# A nanobody against a helix and loop site on a mycobacterial monooxygenase

An aspartate in a loop just beyond a helix marks the site on the antibiotic biosynthesis monooxygenase of Mycobacterium paragordonae that this 126-residue nanobody is modelled to bind. All structures and outcomes are computed predictions, and none has been measured.

Target sequence: MAVIVILELQFKPESVAAGRELMGRTLEVTRAFDGNLQTDVWVDEDDEAHWLIYEVWESIEADEAYRRFRAGEGKVTELPPLLAEPPNKKRYSTADV

Starting nanobody: EVQLLESGGGLVQAGDSLRLSCAASGRTSSILKMGWFRQAPGKEREFVAAIIRSVSITYYADSVKGRFTISRDNAKNTVYLQMNSLKPEDTAIYYCAALVRSGGSWREGRGIPDYWGQGTQVTVSS

Structure prediction before any mutation:
């Protein structure tokens, strides 16, 4: 069963350019990771430093494998210094409506 | 567009080793993942191995784990499949494959590569 993950990032204003470069490299890995169906970046039209990362994974198992990678050897240590606050992550399932 | 060219196939005896190469050309900067599938006579094409272009993450089919190793040379836009301890059941046409956008799990059979090579024959005699 496919799952949706929304990752909310708030960059420091001075760090937006660095954040864009870092996330470009980071999300290439996300898109290539086994079981990723879609990964999009949405930028708040009123705040260029406020991003939502929209991810679709083919199963809970695929999402959890990716999170284990990012918690371990794939940890993006360059990201926290660029953020004004910790990332907010939420997982959703689809509804037939 | 991306083009994939396989090489290194041949006839070997059980227990031998072979190394396959797949060179990518065209818009290679768009490639996210490359890998290998194989198709034995009378069977469906099956996943063998894959490697993500930008990091050293690899995936293997259970039937080849421990015997086959996938690797890459990004400067040459080439991936390699080192096949050790070959068995007659490894006989197949081996196809190089590439992903340029999200496509699900190749290993679980839910994802379809965006590009395929023409294939190279590997024959393992007993």
């Amino acid at each position: 069963m496919a799952v949706i993950v929304i990752l909310e990032l708030q960059f420091k204003p001075e760090s937006v350019a660095a954040g864009r470069e870092l996330m470009g490299r980071t999300l290439e890995v996300t898109r290539a990771f086994d079981g990723n169906l879609q990964t999009d970046v949405w930028v708040d039209e009123d705040d260029e430093a406020h991003w939502l990362i929209y991810e679709v994974w083919e199963s809970i198992e695929a999402d959890e494998a990716y999170r284990r990678f990012r918690a371990g050897e794939g940890k993006v240590t360059e990201l926290p210094p660029l953020l004004a606050e910790p990332p907010n992550k939420k997982r959703y399932s689809t509804a037939d409506v | 567009e991306v083009q994939l060219l396989e090489s290194g196939g041949g006839l070997v005896q059980a227990g031998d080793s072979l190394r396959l190469s797949c060179a990518a050309s065209g818009r290679t900067s768009s490639i996210l993942k490359m890998g290998w599938f194989r198709q034995a006579p009378g069977k469906e094409r099956e996943f063998v191995a894959a490697i993500i272009r930008s990091v050293s993450i690899t995936y293997y089919a259970d039937s080849v784990k421990g015997r086959f190793t996938i690797s890459r040379d990004n400067a040459k836009n080439t991936v390699y499949l080192q096949m050790n301890s070959l068995k007659p059941e490894d006989t197949a046409i081996y196809y190089c494959a590439a992903l340029v956008r999200s496509g699900g799990s190749w290993r679980e059979g839910r994802g379809i590569p965006d590009y395929w090579g023409q294939g190279t024959q590997v024959t393992v005699s007993s």

Numbering runs sequentially along each chain and follows no antibody scheme. In the starting model, the target's aspartate, Asp34, forms salt bridges with binder Lys33 and Arg107 and hydrogen bonds with binder Tyr59, Ser105 and Trp106. CDR1 and CDR2 cover the target's Val29, Arg31, Ala32, Phe33 and Phe69, while CDR3 reaches its Asn36, Leu37 and Glu58. Each variant is made from and compared with the parent sequence, the best design up to that point.

## The Asp34 loop and its flanks

The variant combining S29F, S54V and S102N scores far below the parent sequence and yields no reliable pose. In the parent, binder Ser102 hydrogen bonds to target Asn36, whereas Ser29 and Ser54 make little or no contact. Disturbing that bond is a possible cause, but the substitutions cannot be separated.

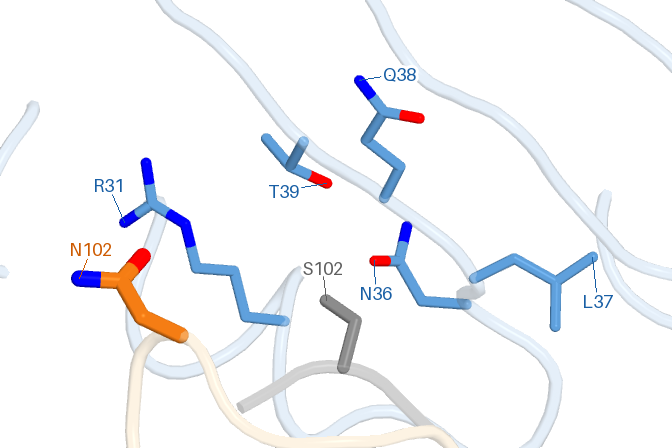
S102N, overlaid on the parent's pose near target Asn36 and Leu37, with the old side chain gray, the new one orange and target residues blue. These views use one predicted model apiece and draw its polar contacts as dashes; the text counts only contacts that most of the models share.

R107L, in CDR3, scores above the parent sequence and is carried forward. The arginine's salt bridge to target Asp34 gives way to a hydrogen bond from the leucine's backbone. Binder Ser105 also settles against Asp34, and Ser102 gains a bond to the backbone of target Arg31. With binder Lys33 already pairing with the aspartate, a closer fit may be worth more than another positive charge.

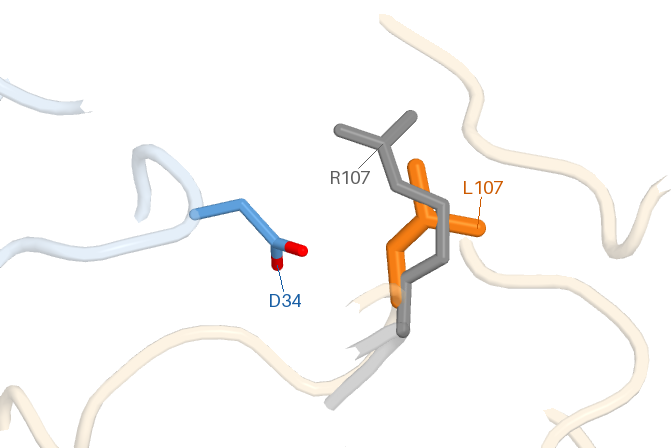
R107L beside target Asp34.

With L32W in CDR1, the design falls far below the parent sequence. The leucine rests on Arg31 and Ala32 of the target helix, and the tryptophan variant cannot be placed with confidence. The indole is probably too bulky for this spot.

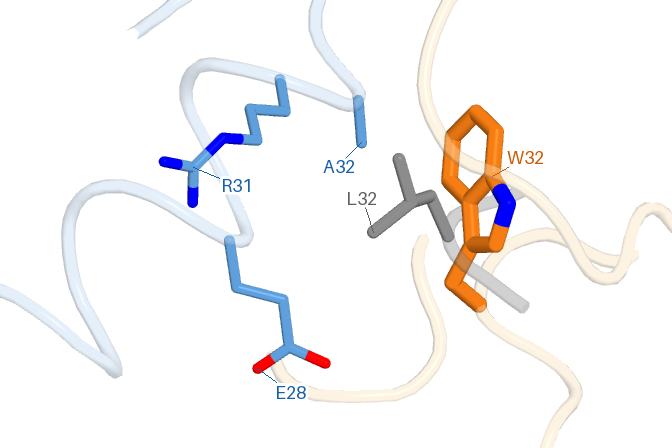
L32W with target Glu28, Arg31 and Ala32.

S102G scores below the parent sequence. The CDR3 serine hydrogen bonds to target Asn36 and the Arg31 backbone and lies against Leu37, whereas glycine only grazes them. Binder Gly104 also loses its backbone bond to Asn36, suggesting that the serine helps hold the loop along the target strand.

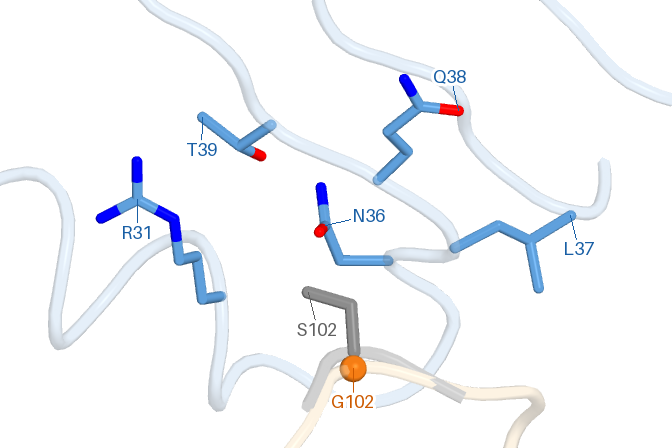
S102G with target Arg31, Asn36 and Leu37.

S54Q lifts the design above the parent sequence and is retained. In CDR2, serine scarcely reaches target Val29, but the longer glutamine lies against it and hydrogen bonds to Glu28. Binder Val55 also gains contact with target Phe69. These additions appear to outweigh losing the Ser102 and Ser105 contacts that came with R107L.

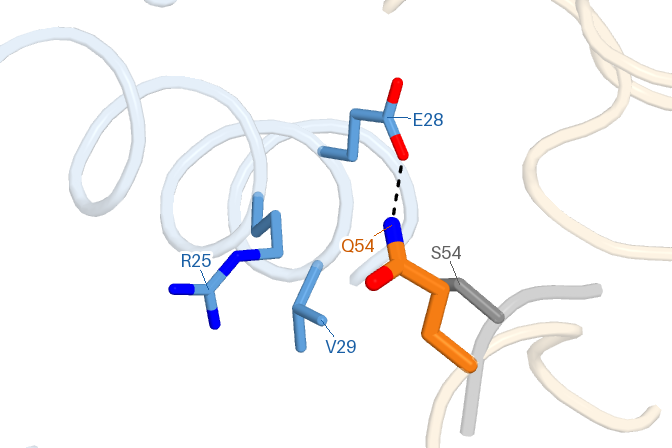
S54Q with target Arg25, Glu28 and Val29.

The L107F variant comes in below the parent sequence. The backbone hydrogen bond to target Asp34 disappears, leaving only a marginal contact. Fitting the rigid ring may push the binder's main chain out of position.

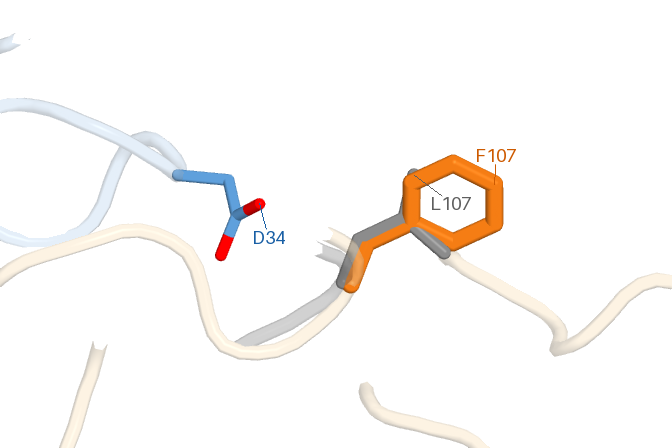
L107F beside target Asp34.

## The helix face and the Phe33–Phe69 patch

L32A scores far below the parent sequence. The binder's leucine now spans target Glu28, Arg31 and Ala32, and trimming it to a methyl group leaves no dependable pose. Together with the tryptophan result, this points to a need for a medium-sized side chain.

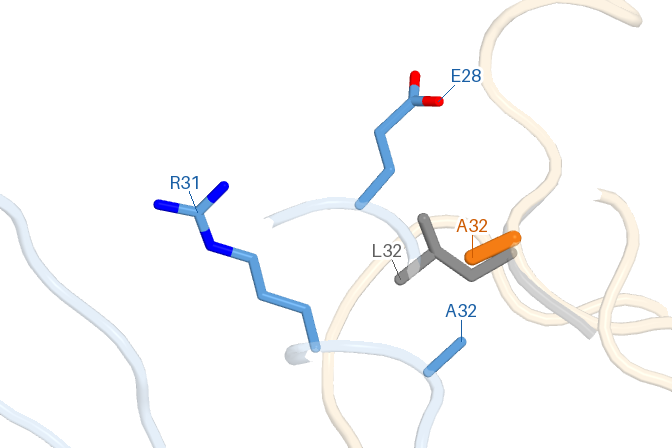
L32A with target Glu28, Arg31 and Ala32.

V55L, in CDR2, puts the design far below the parent sequence. Leucine touches target Val29 and Phe69 just as valine does, but binder Ile57 loses its contact with target Phe33. The extra carbon plausibly displaces this neighbour from the hydrophobic patch.

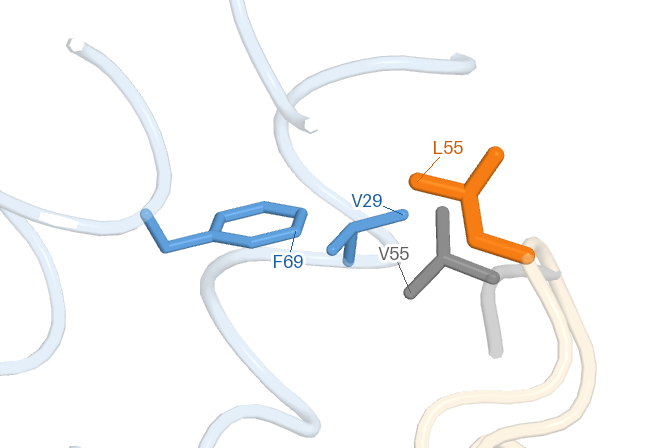
V55L with target Val29 and Phe69.

For I52Y, the score is far below that of the parent sequence. The CDR2 isoleucine sits against target Ala32 and Phe33, and with tyrosine no convincing complex emerges. A large ring with a polar tip is likely a poor match for this nonpolar contact.

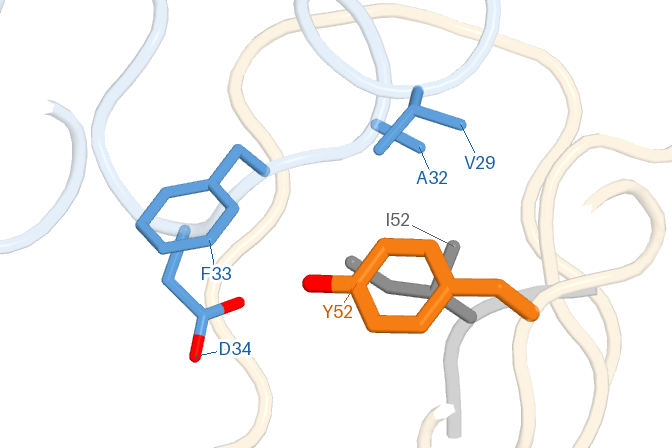
I52Y with target Val29, Ala32, Phe33 and Asp34.

Together, V55M, Y59L and G104M score far below the parent sequence, with no trustworthy pose. They lengthen the side chain facing target Val29 and Phe69, remove the tyrosine that bonds to the Asp34 backbone, and add bulk near Gly35 and Asn36. Any of these could be responsible.

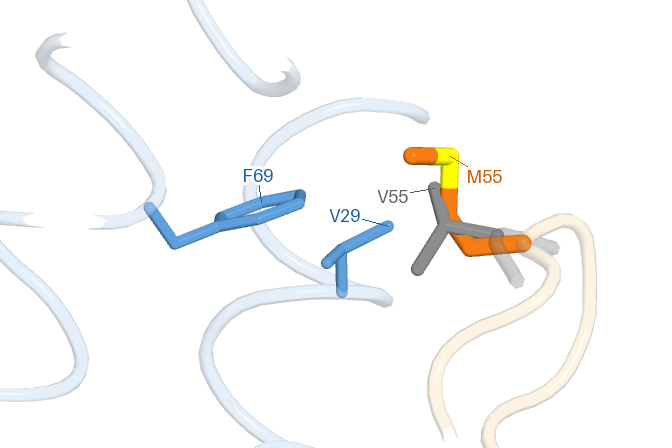
V55M, overlaid on the parent's pose near target Val29 and Phe69.

## Polar contacts around Glu28, Arg31 and Glu58

A variant carrying G103R, L107R and R110Y in CDR3 lands far below the parent sequence. Position 103 loses its backbone pairing with target Asn36, and both position 107 and Trp106 lose their backbone bonds to Asp34. The restored arginine finds no stable partner. Binder Tyr110 meets target Leu37 in place of the salt bridge to Glu58, apparently too little to offset the lost hydrogen bonds.

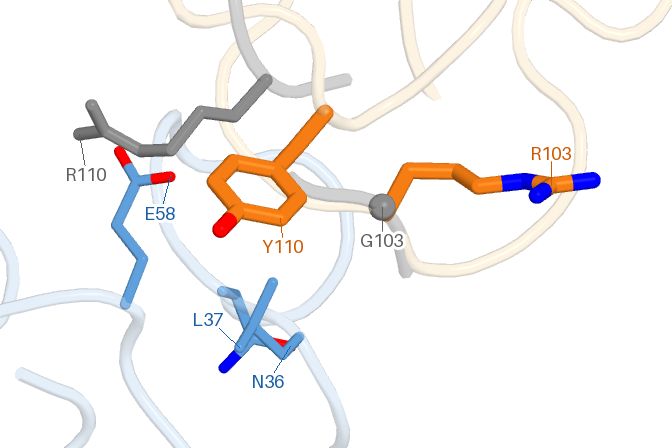
G103R and R110Y with target Asn36, Leu37 and Glu58.

R53G scores below the parent sequence. This CDR2 arginine forms a salt bridge with target Glu28 in the parent, while glycine makes no lasting contact. Binder Leu32 also leaves Glu28 and Val55 leaves Phe69, although Ser102 regains its bond to target Arg31. Both lost charge and added flexibility may contribute.

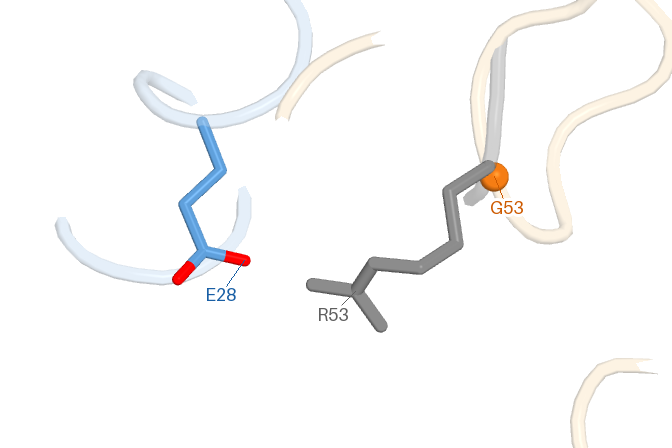
R53G beside target Glu28.

Combining L99Q, E108Q and R110V in CDR3 gives a score above the parent sequence, and all three are carried forward. Binder Gln99 hydrogen bonds to the backbone of target Arg31, which leucine only brushed. Gln108 stays peripheral but removes a negative charge near target Glu58, while Val110 gives up the salt bridge to that glutamate and sits loosely by Leu37. Binder Ser105 and Leu107 close onto Glu58 and Asp34 respectively, as Gln54 eases off Val29 and Ser102 releases Asn36. The new hydrogen bond may help, but no substitution can be credited alone.

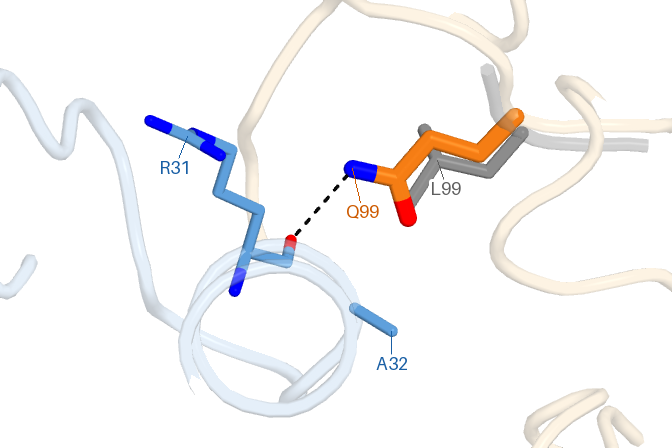
L99Q with target Arg31 and Ala32.

## Side chains along Glu28 to Asp34

L32M, V55L and L107V jointly score far below the parent sequence, and the pose becomes uncertain. The replaced residues contact the target's helix, hydrophobic patch and Asp34. V55L was very costly alone in an earlier parent, so the result says little about the other two.

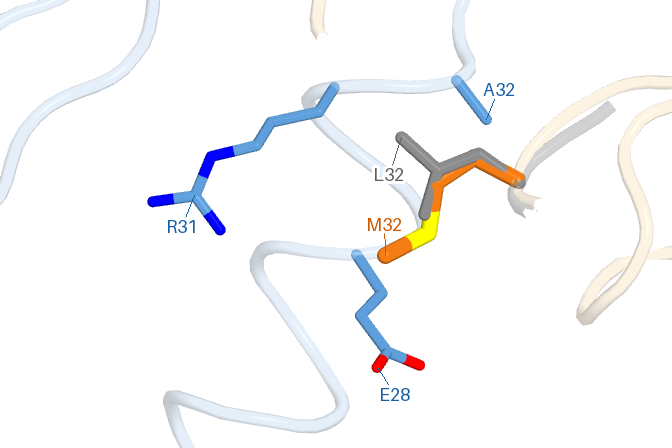
L32M, overlaid on the parent's pose near target Glu28, Arg31 and Ala32.

L107F, made in the current background, scores far below the parent sequence. Phenylalanine again forfeits the backbone bond to target Asp34, along with the leucine's close packing. Binder Gly104 loses its bond to target Gly35, and Ser105 its contact with Glu58. Contacts regained by binder Arg53 and Ser102 do not compensate, which suggests that the seating of this loop matters more.

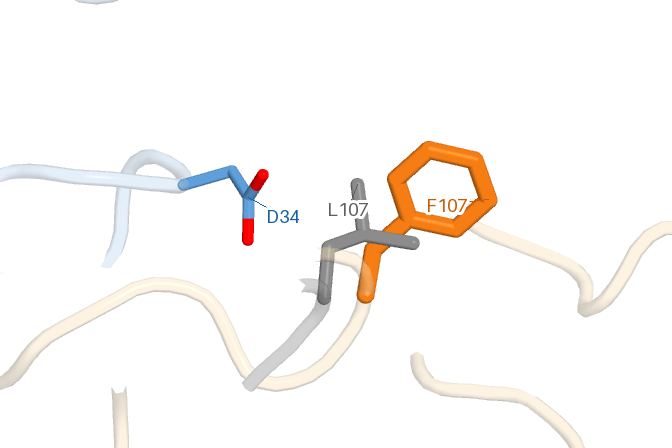
L107F with target Asp34.

Y59W, in CDR2, drops the design far below the parent sequence. Tryptophan lies on target Phe33 and Asp34 but lacks the tyrosine's hydrogen bond to the Asp34 backbone. Binder Lys33 loses its salt bridge, Val55 leaves target Phe69 and Ile57 leaves Phe33, although binder Arg53, Gln54 and Ser102 recover contacts. The larger ring seems to make room at its neighbours' expense.

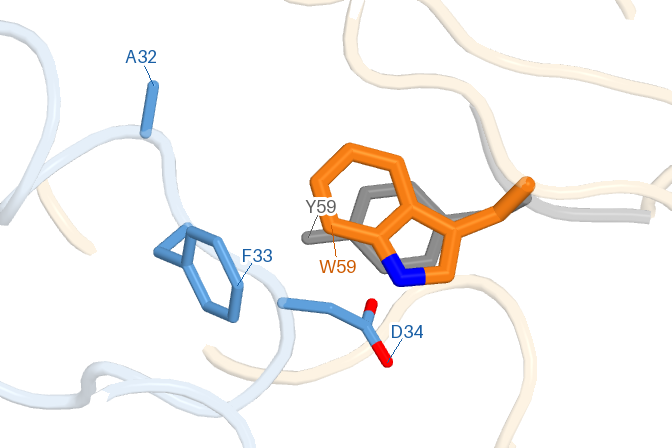
Y59W with target Ala32, Phe33 and Asp34.

The variant with Q54S, L107Y and Q108L scores far below the parent sequence. Binder positions 54 and 108 make only faint contact before and after. Tyr107 loses the leucine's hold on target Asp34, and binder Leu32, Gly104 and Ser105 each shed contact while Arg53 and Ser102 gain some. The resemblance to L107F implicates the aromatic ring without isolating it.

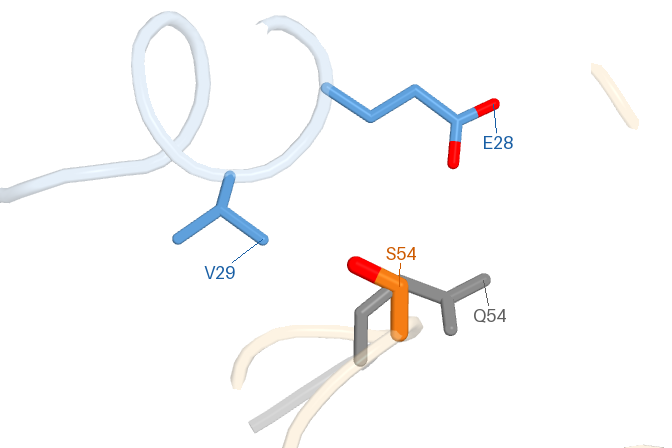
Q54S with target Glu28 and Val29.

## The whole interface

The best design carries S54Q, L99Q, R107L, E108Q and R110V. It scores far above the starting nanobody, and its interface is predicted with confidence.

Final nanobody: EVQLLESGGGLVQAGDSLRLSCAASGRTSSILKMGWFRQAPGKEREFVAAIIRQVSITYYADSVKGRFTISRDNAKNTVYLQMNSLKPEDTAIYYCAAQVRSGGSWLQGVGIPDYWGQGTQVTVSS

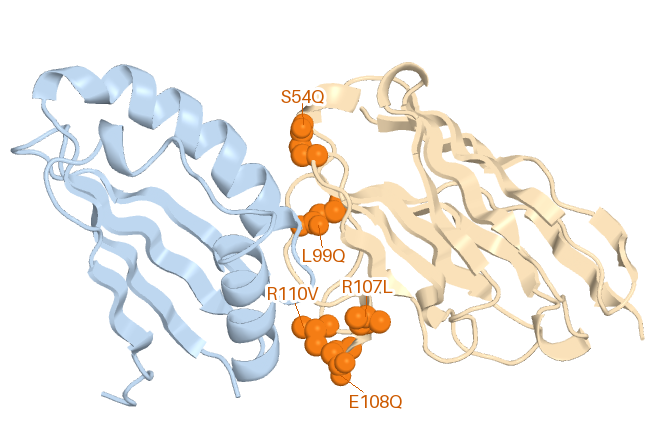
The final complex, with the target pale blue, the binder pale orange and side chains that differ from the start as orange spheres.

The predictions favor a binder that surrounds target Asp34 with a salt bridge from Lys33 and hydrogen bonds from Tyr59, Ser105 and the backbones of Trp106 and Leu107. At position 107, leucine is preferred to arginine or phenylalanine. The target's helix and phenylalanine patch suit closely sized aliphatic side chains, supplied by binder Leu32, Ile52, Val55 and Ile57. Binder Gln99 and Gly104 add hydrogen bonds to the target backbone. At the margins, single substitutions favor Arg53, Gln54 and Ser102, although their contacts fade in the final model.

The predictions argue against aromatic rings at binder positions 32, 52 and 107, alanine at 32, larger side chains at 55 and 59, and glycine at 53 or 102.